# Editing a minibinder against the molybdopterin synthase sulfur carrier subunit

The target is a bacterial molybdopterin synthase sulfur carrier subunit.

Target sequence: MKVLYFAEIKDILQKAQEDIVLEQALTVQQFEDLLFERYPQINNKKFQVAVNEEFVQKSDFIQPNDTVALIPPVSGG

Starting binder: MSPVERAIRVAERWNRRYGPLSEEVVRALLRLAEQFSERPGIEPYDLFFEIARELSGADAEATLLRALLELRRALQ

The two are predicted to dock like this:
Amino acid sequence: MKVLYFAEIKDILQKAQEDIVLEQALTVQQFEDLLFERYPQINNKKFQVAVNEEFVQKSDFIQPNDTVALIPPVSGG
Amino acid sequence: MSPVERAIRVAERWNRRYGPLSEEVVRALLRLAEQFSERPGIEPYDLFFEIARELSGADAEATLLRALLELRRALQ
């Protein structure tokens, strides 16, 4: 699994991407739980998850070879 | 409709819904559309990172990213 970080999350984590080895599929919810445990500094940040360029629901699955993007909300306006 | 014309329509829809995009974001969106047209096999996120390096901050980057996803959907 390749994870892409953008905007504020990218700045906080000081990386734009990361490879995470999965042995099996995870739900989006399980992925988010894993990520918040690994990076508590983004715990209070909002984002949507896109898998292979498609927005997904928390019950949807992420496969080991998927590309997962954390899409921050648009502020302002 | 060309990719550039599609990018302009994405920007126009955005302006009506959320308020005007900055000039830098509009220029970046047009560059994305041109590059997708000229480099049809390029990974969308790789191109985004290439263009987004020059943006003025996280808000502009987030706006361009969401506009990119709308542009990609419109091209498919």

All structures here are predicted, and every effect on binding is computed from those models rather than measured.

## The region around target F6 and A7

The first variant makes the edits A58Y and R72N in binder helix 4, and together they strongly favor predicted binding over the starting design. Binder A58 contacts only target A7, whereas Y58 also lies against E8 and D11 and hydrogen-bonds to D11. N72 gives up the salt bridge between binder R72 and target E53. The tyrosine's reach plausibly outweighs that loss, though neither edit is tested alone. Both carry forward in the current lead.

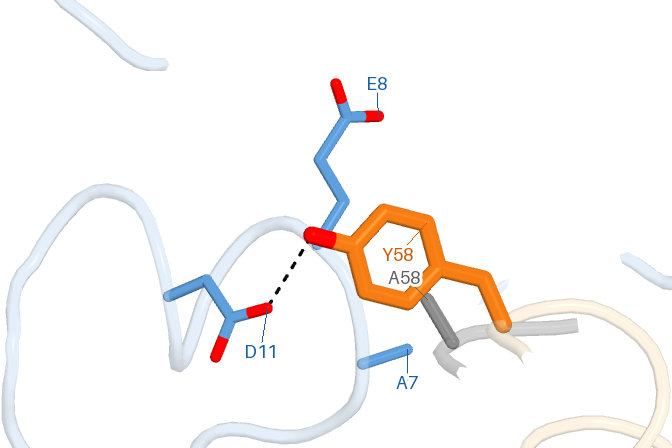
Binder edit A58Y, with the old side chain in gray, the new one in orange, and target A7, E8 and D11 in blue. In every panel, a dashed line is a polar contact in that particular model; some don't hold up in repeat predictions, and the text doesn't count them.

The effect of Y45Q with Y58T is computed to be highly unfavorable for binding. In the current lead, Y45 on helix 3 covers target L4, F6, E53, T67 and A69, while Y58 reaches target D11. The variant has no reliable placement, perhaps because smaller polar side chains cannot replace the broad surfaces of the rings.

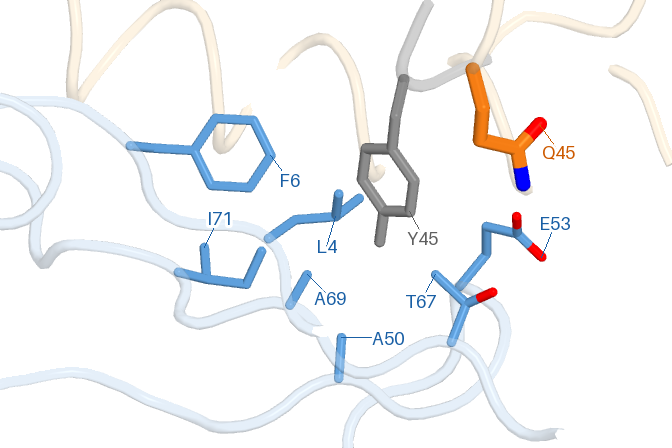
Y45Q overlaid on the current lead's pose, near target L4, F6, E53, T67 and A69.

For D59K with E61N, the predicted consequence is a large loss in complex formation. Binder D59 hydrogen-bonds to target S75, and binder E61 bonds to the backbone of target A7 while pairing with K10. The edits reverse one charge and remove the other, which probably disrupts these links, but the model is too uncertain to show new contacts.

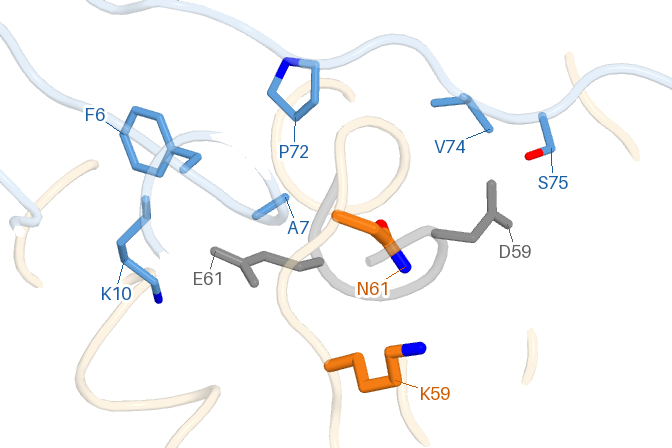
E61N and D59K overlaid on the current lead's pose, near target A7, K10 and S75.

## The nonpolar surface at target L4, F6 and I71

According to the structural model, L65I with R66K greatly decreases binding. Binder I65 retains contact with target F6 and I71. K66 keeps the hydrogen bond to target Q48 and adds contact with V74, but lacks arginine's bond to the P72 backbone. Lysine may be less able to bridge separate acceptors, although these modest changes do not fully explain the drop.

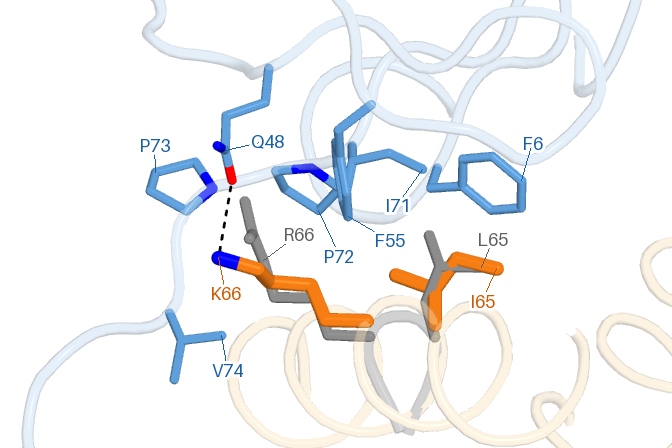
R66K and L65I among target F6, Q48, I71, P72 and V74.

The next variant pairs Y45I with Y58A, and the computed verdict is strongly destabilizing for binding. No dependable arrangement of the complex emerges. Isoleucine is nonpolar but may not span the patch from target L4 to A69 as tyrosine does, and alanine presumably falls short of target E8 and D11.

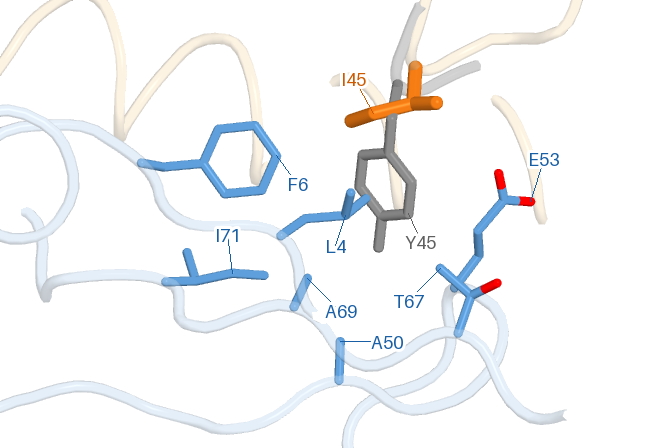
Y45I beside target L4, F6, E53, T67 and A69.

Given S37A and Y45S, the binder is expected to bind far worse than the current lead. S37, on binder helix 2, has no steady contact to lose. Suspicion therefore falls on serine leaving the target patch under Y45 uncovered, though the variant's position is uncertain and an effect of S37A remains possible.

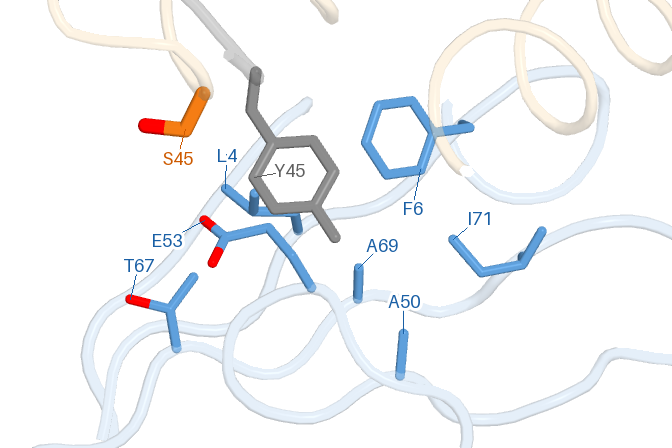
Y45S overlaid on the current lead's pose, near target L4, F6, T67 and A69.

F48M and E61D, both within the binding region, strongly disfavor predicted binding. Binder F48 rests against target F6, an aromatic pairing that methionine cannot reproduce. Aspartate keeps the charge of binder E61 but may be too short to reach both target K10 and the A7 backbone. Without a trustworthy model of the complex, both explanations are tentative.

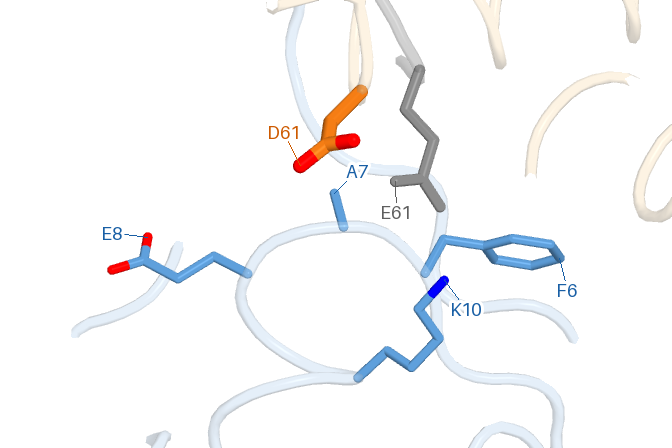
E61D overlaid on the current lead's pose, near target F6, A7, E8 and K10.

W14F with L65N has a very unfavorable modelled effect on binding. In the current lead, W14 on helix 1 touches target V74, and L65 sits against target F6 and I71. The variant cannot be placed reliably. Burying a polar amide against those nonpolar residues is a plausible cost, and the smaller ring at position 14 may add another.

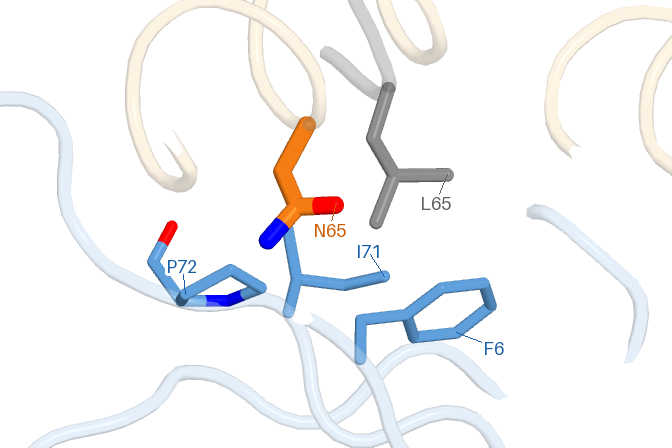
L65N overlaid on the current lead's pose, near target F6, I71 and P72.

## The target's C-terminal loop and the helix at D11

F49Q with A62I brings a large predicted loss in complex formation. Binder position 49 trades contact with target F6 and A16 for a hydrogen bond to K10. Where binder A62 touches only target P72, I62 also meets A7, P73 and V74. Elsewhere, binder W14 parts from target V74, and binder Y45 from target E53. The new contacts apparently do not compensate for the missing ring, or the bulkier I62 shifts the fit.

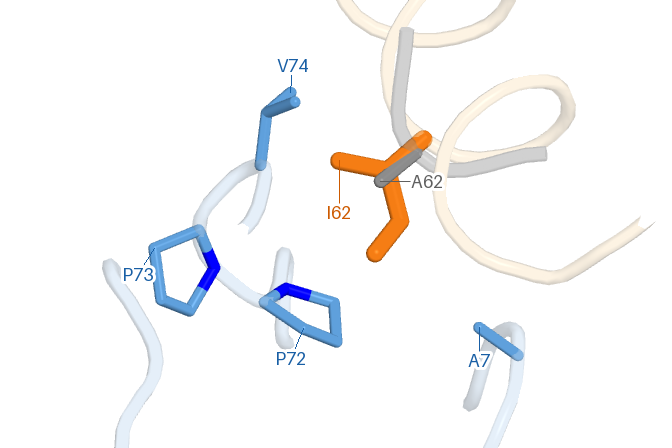
A62I beside target A7, P72, P73 and V74.

In the model, Y58F with R73Q decreases binding. Binder F58 still lies against target A7, E8 and D11, but has no hydroxyl to bond with D11. Binder position 73 only grazes the target, at E54 before and E53 after. The lost hydrogen bond is the likelier cause, although removing a positive charge near these acids could contribute.

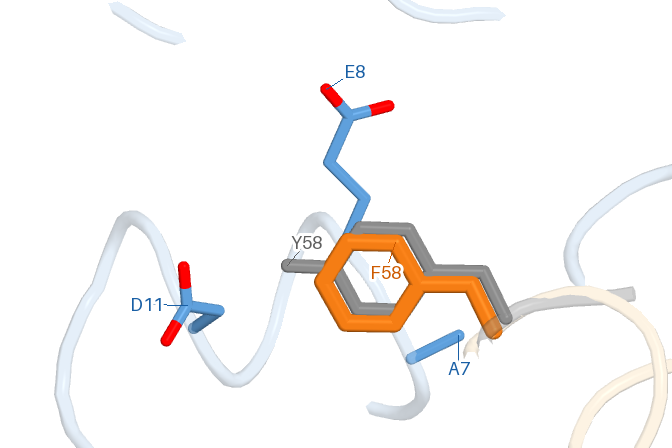
Y58F beside target A7, E8 and D11.

For F49M with Y58S, the predicted verdict is strongly destabilizing for binding. In the current lead, F49 covers target F6 and A16, and Y58 lies along target A7, E8 and D11. The model settles on no clear position for the variant. Serine has a hydroxyl but is probably too short to carry it to D11, and flexible methionine may be a poor substitute for a flat ring against F6.

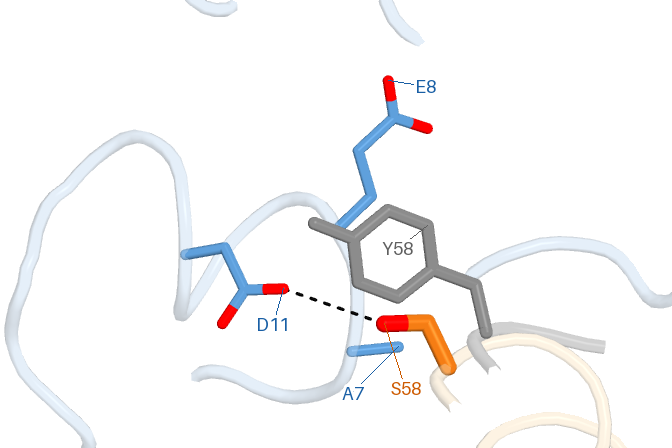
Y58S beside target A7, E8 and D11.

If the binder is given Y58F and T63V, it is expected to bind the target much worse. The bond to target D11 is again absent, and binder D59 loses its bond to the backbone of target S75. Binder V63 makes fuller contact with target V74 than threonine does, which seems too little to offset the polar losses.

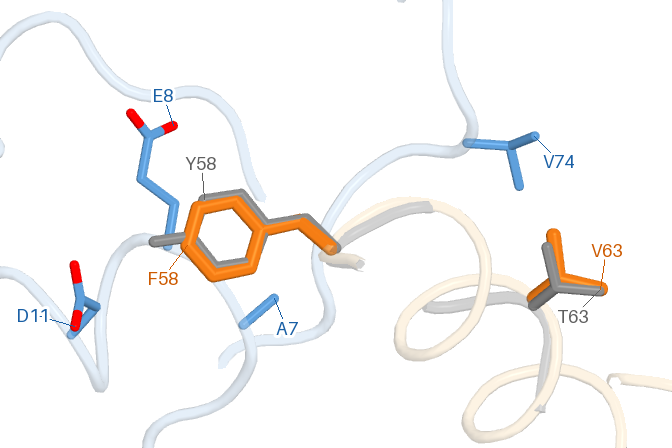
Y58F and T63V beside target A7, E8, D11 and V74.

## The flanks of the site at target E53 and D11

F49L and L69I, both within the binding region, strongly disfavor computed binding. Binder L49 still touches target F6 but no longer reaches A16. Binder I69 keeps target F55 and I71 but loses leucine's contact with E53. Both side chains stay nonpolar while covering less of the target, which suggests that shape matters at one or both positions.

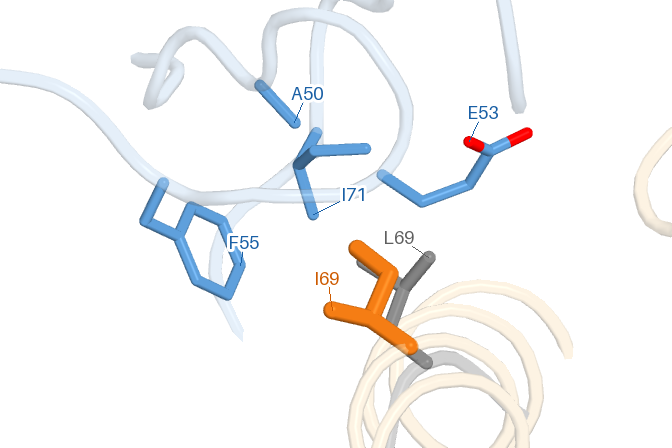
L69I beside target A50, E53, F55 and I71.

The modelled effect of P44Y with Y45M is highly unfavorable for binding. Binder P44 only brushes target E53, and Y44 finds no lasting contact. M45 holds on to target L4 and F6 but gives up E53, T67 and A69, while binder W14 separates from target V74. A tyrosine one position earlier apparently cannot make up for the coverage lost at 45.

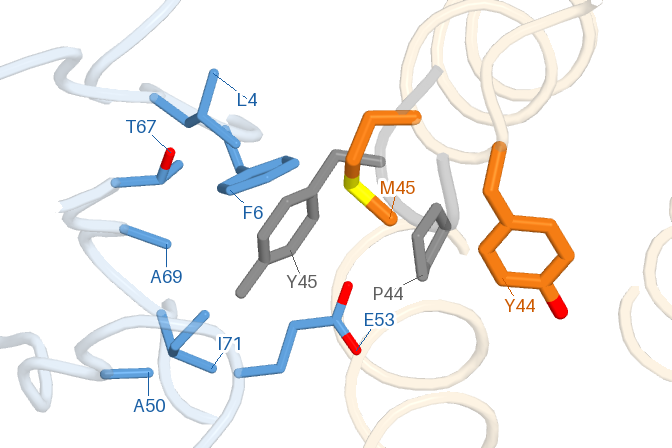
Y45M and P44Y near target L4, F6, E53, T67 and A69.

For Y58F with T63H, the computed consequence is a large loss in complex formation. Phenylalanine cannot make the bond from binder Y58 to target D11, and histidine adds bulk where binder T63 only skims target V74. Unlike the earlier variants with F58, this one has no reliable placement. That points to a further cost from H63, perhaps crowding of the target loop.

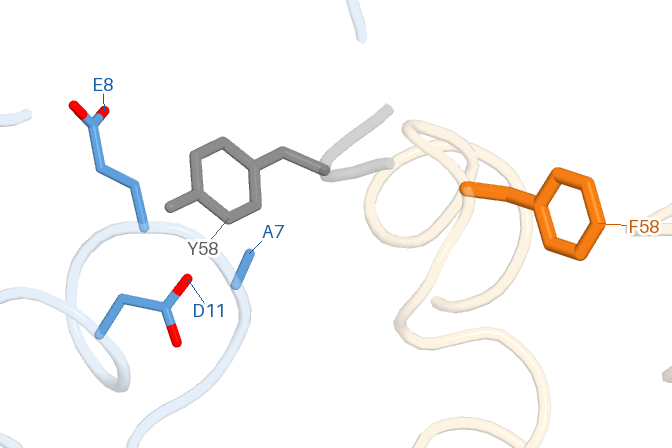
Y58F overlaid on the current lead's pose, near target A7, E8 and D11.

According to the structural model, L68F with N72R greatly increases binding. Binder N72 hardly reaches target E53, whereas the restored arginine lies against it and forms a salt bridge. Binder E43 also no longer sits close to the like charge of E53, although binder W14 loses contact with target V74. Position 68 has no steady target contact as either leucine or phenylalanine. Better charge pairing is the most visible explanation, but F68 could help indirectly through the binder's own fold. Both edits carry forward in the current lead.

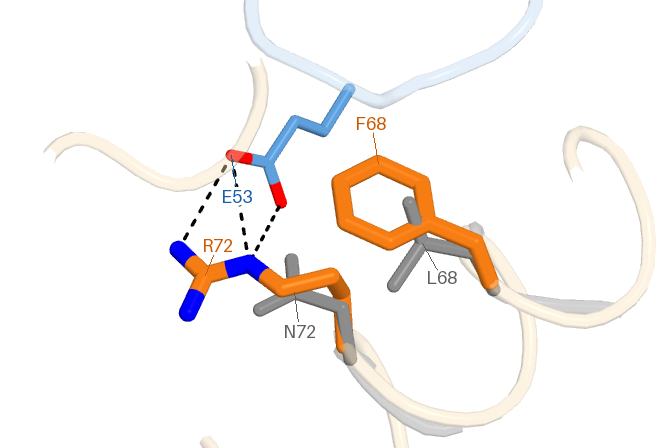
N72R and L68F, shown with target E53.

For E61D with R72K, the modelled verdict against this new lead is strongly destabilizing for binding. Both edits keep the charge but shorten the side chain, at binder E61, which pairs with target K10, and at binder R72, which pairs with target E53. As with the earlier variant containing D61, the complex is poorly defined. These salt bridges may depend on reach and geometry as well as charge.

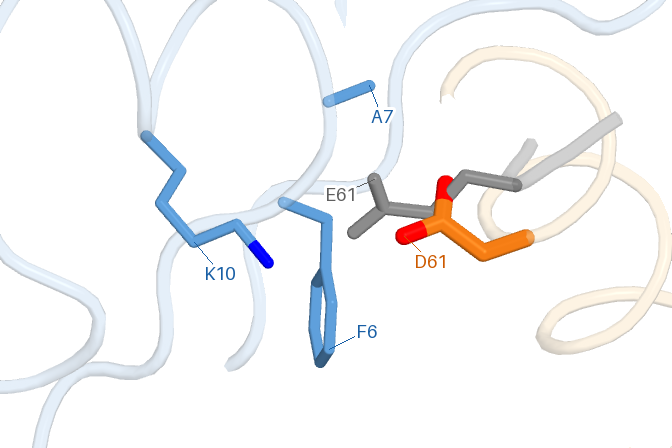
E61D near target F6, A7 and K10.

With L65N and L69I, the binder is predicted to bind far worse. In the current lead, both leucines meet target I71, with L65 also on target F6 and L69 on target E53 and F55. The variant's contacts are too uncertain to read. I69 allows a defined complex in an earlier variant and neither variant with N65 does, so a polar group on this nonpolar surface is the likelier problem.

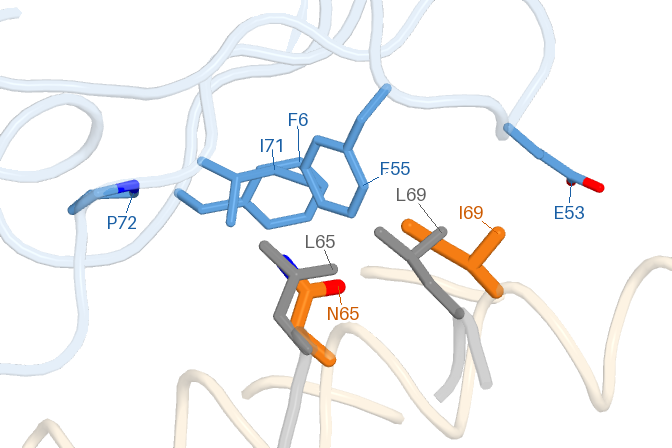
L69I and L65N overlaid on the current lead's pose, near target F6, E53, F55 and I71.

## The whole interface

The best design overall is the lead produced by L68F and N72R. Because position 72 returns to arginine, it differs from the start only by A58Y and L68F. Its interface is modelled with confidence, and its predicted binding is far better than that of the starting design.

Final binder: MSPVERAIRVAERWNRRYGPLSEEVVRALLRLAEQFSERPGIEPYDLFFEIARELSGYDAEATLLRAFLELRRALQ

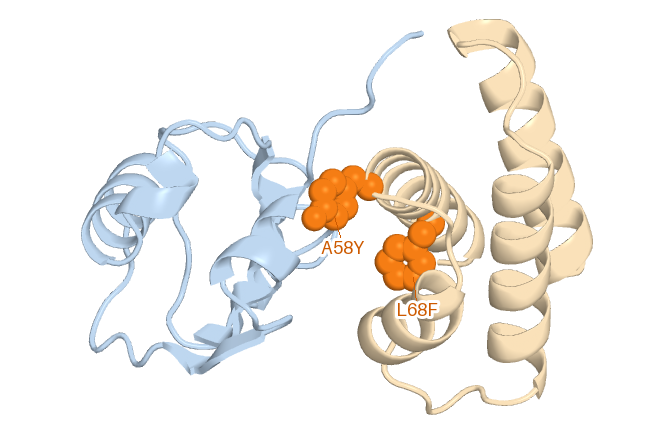
The final complex, with the target in pale blue, the binder in pale orange, and the changed side chains Y58 and F68 as orange spheres.

The predictions favor a binder that covers the nonpolar surface around target F6 and I71 with large, closely fitting side chains. Binder helix 3 supplies the aromatic Y45, F48 and F49, and helix 4 supplies the leucines L65 and L69. At binder position 58 they favor tyrosine, whose ring lies along target A7, E8 and D11 and whose hydroxyl can bond to D11.

Around that center, the models favor long charged side chains: binder E61 for target K10 and the A7 backbone, binder R66 for target Q48 and the P72 backbone, and binder R72 for target E53. Binder D59 and Q76 add hydrogen bonds to target S75 and E53, respectively.

Since the edits come in pairs, each preference at a single position is an inference. With that limit, the predictions argue against replacing the interface rings with smaller or more flexible side chains, removing the hydroxyl at 58, placing a polar group at 65, or adding bulk at 62 and 63. They also advise caution with swaps that look conservative, since the variants that change glutamate to aspartate, arginine to lysine or leucine to isoleucine are all computed to bind much worse.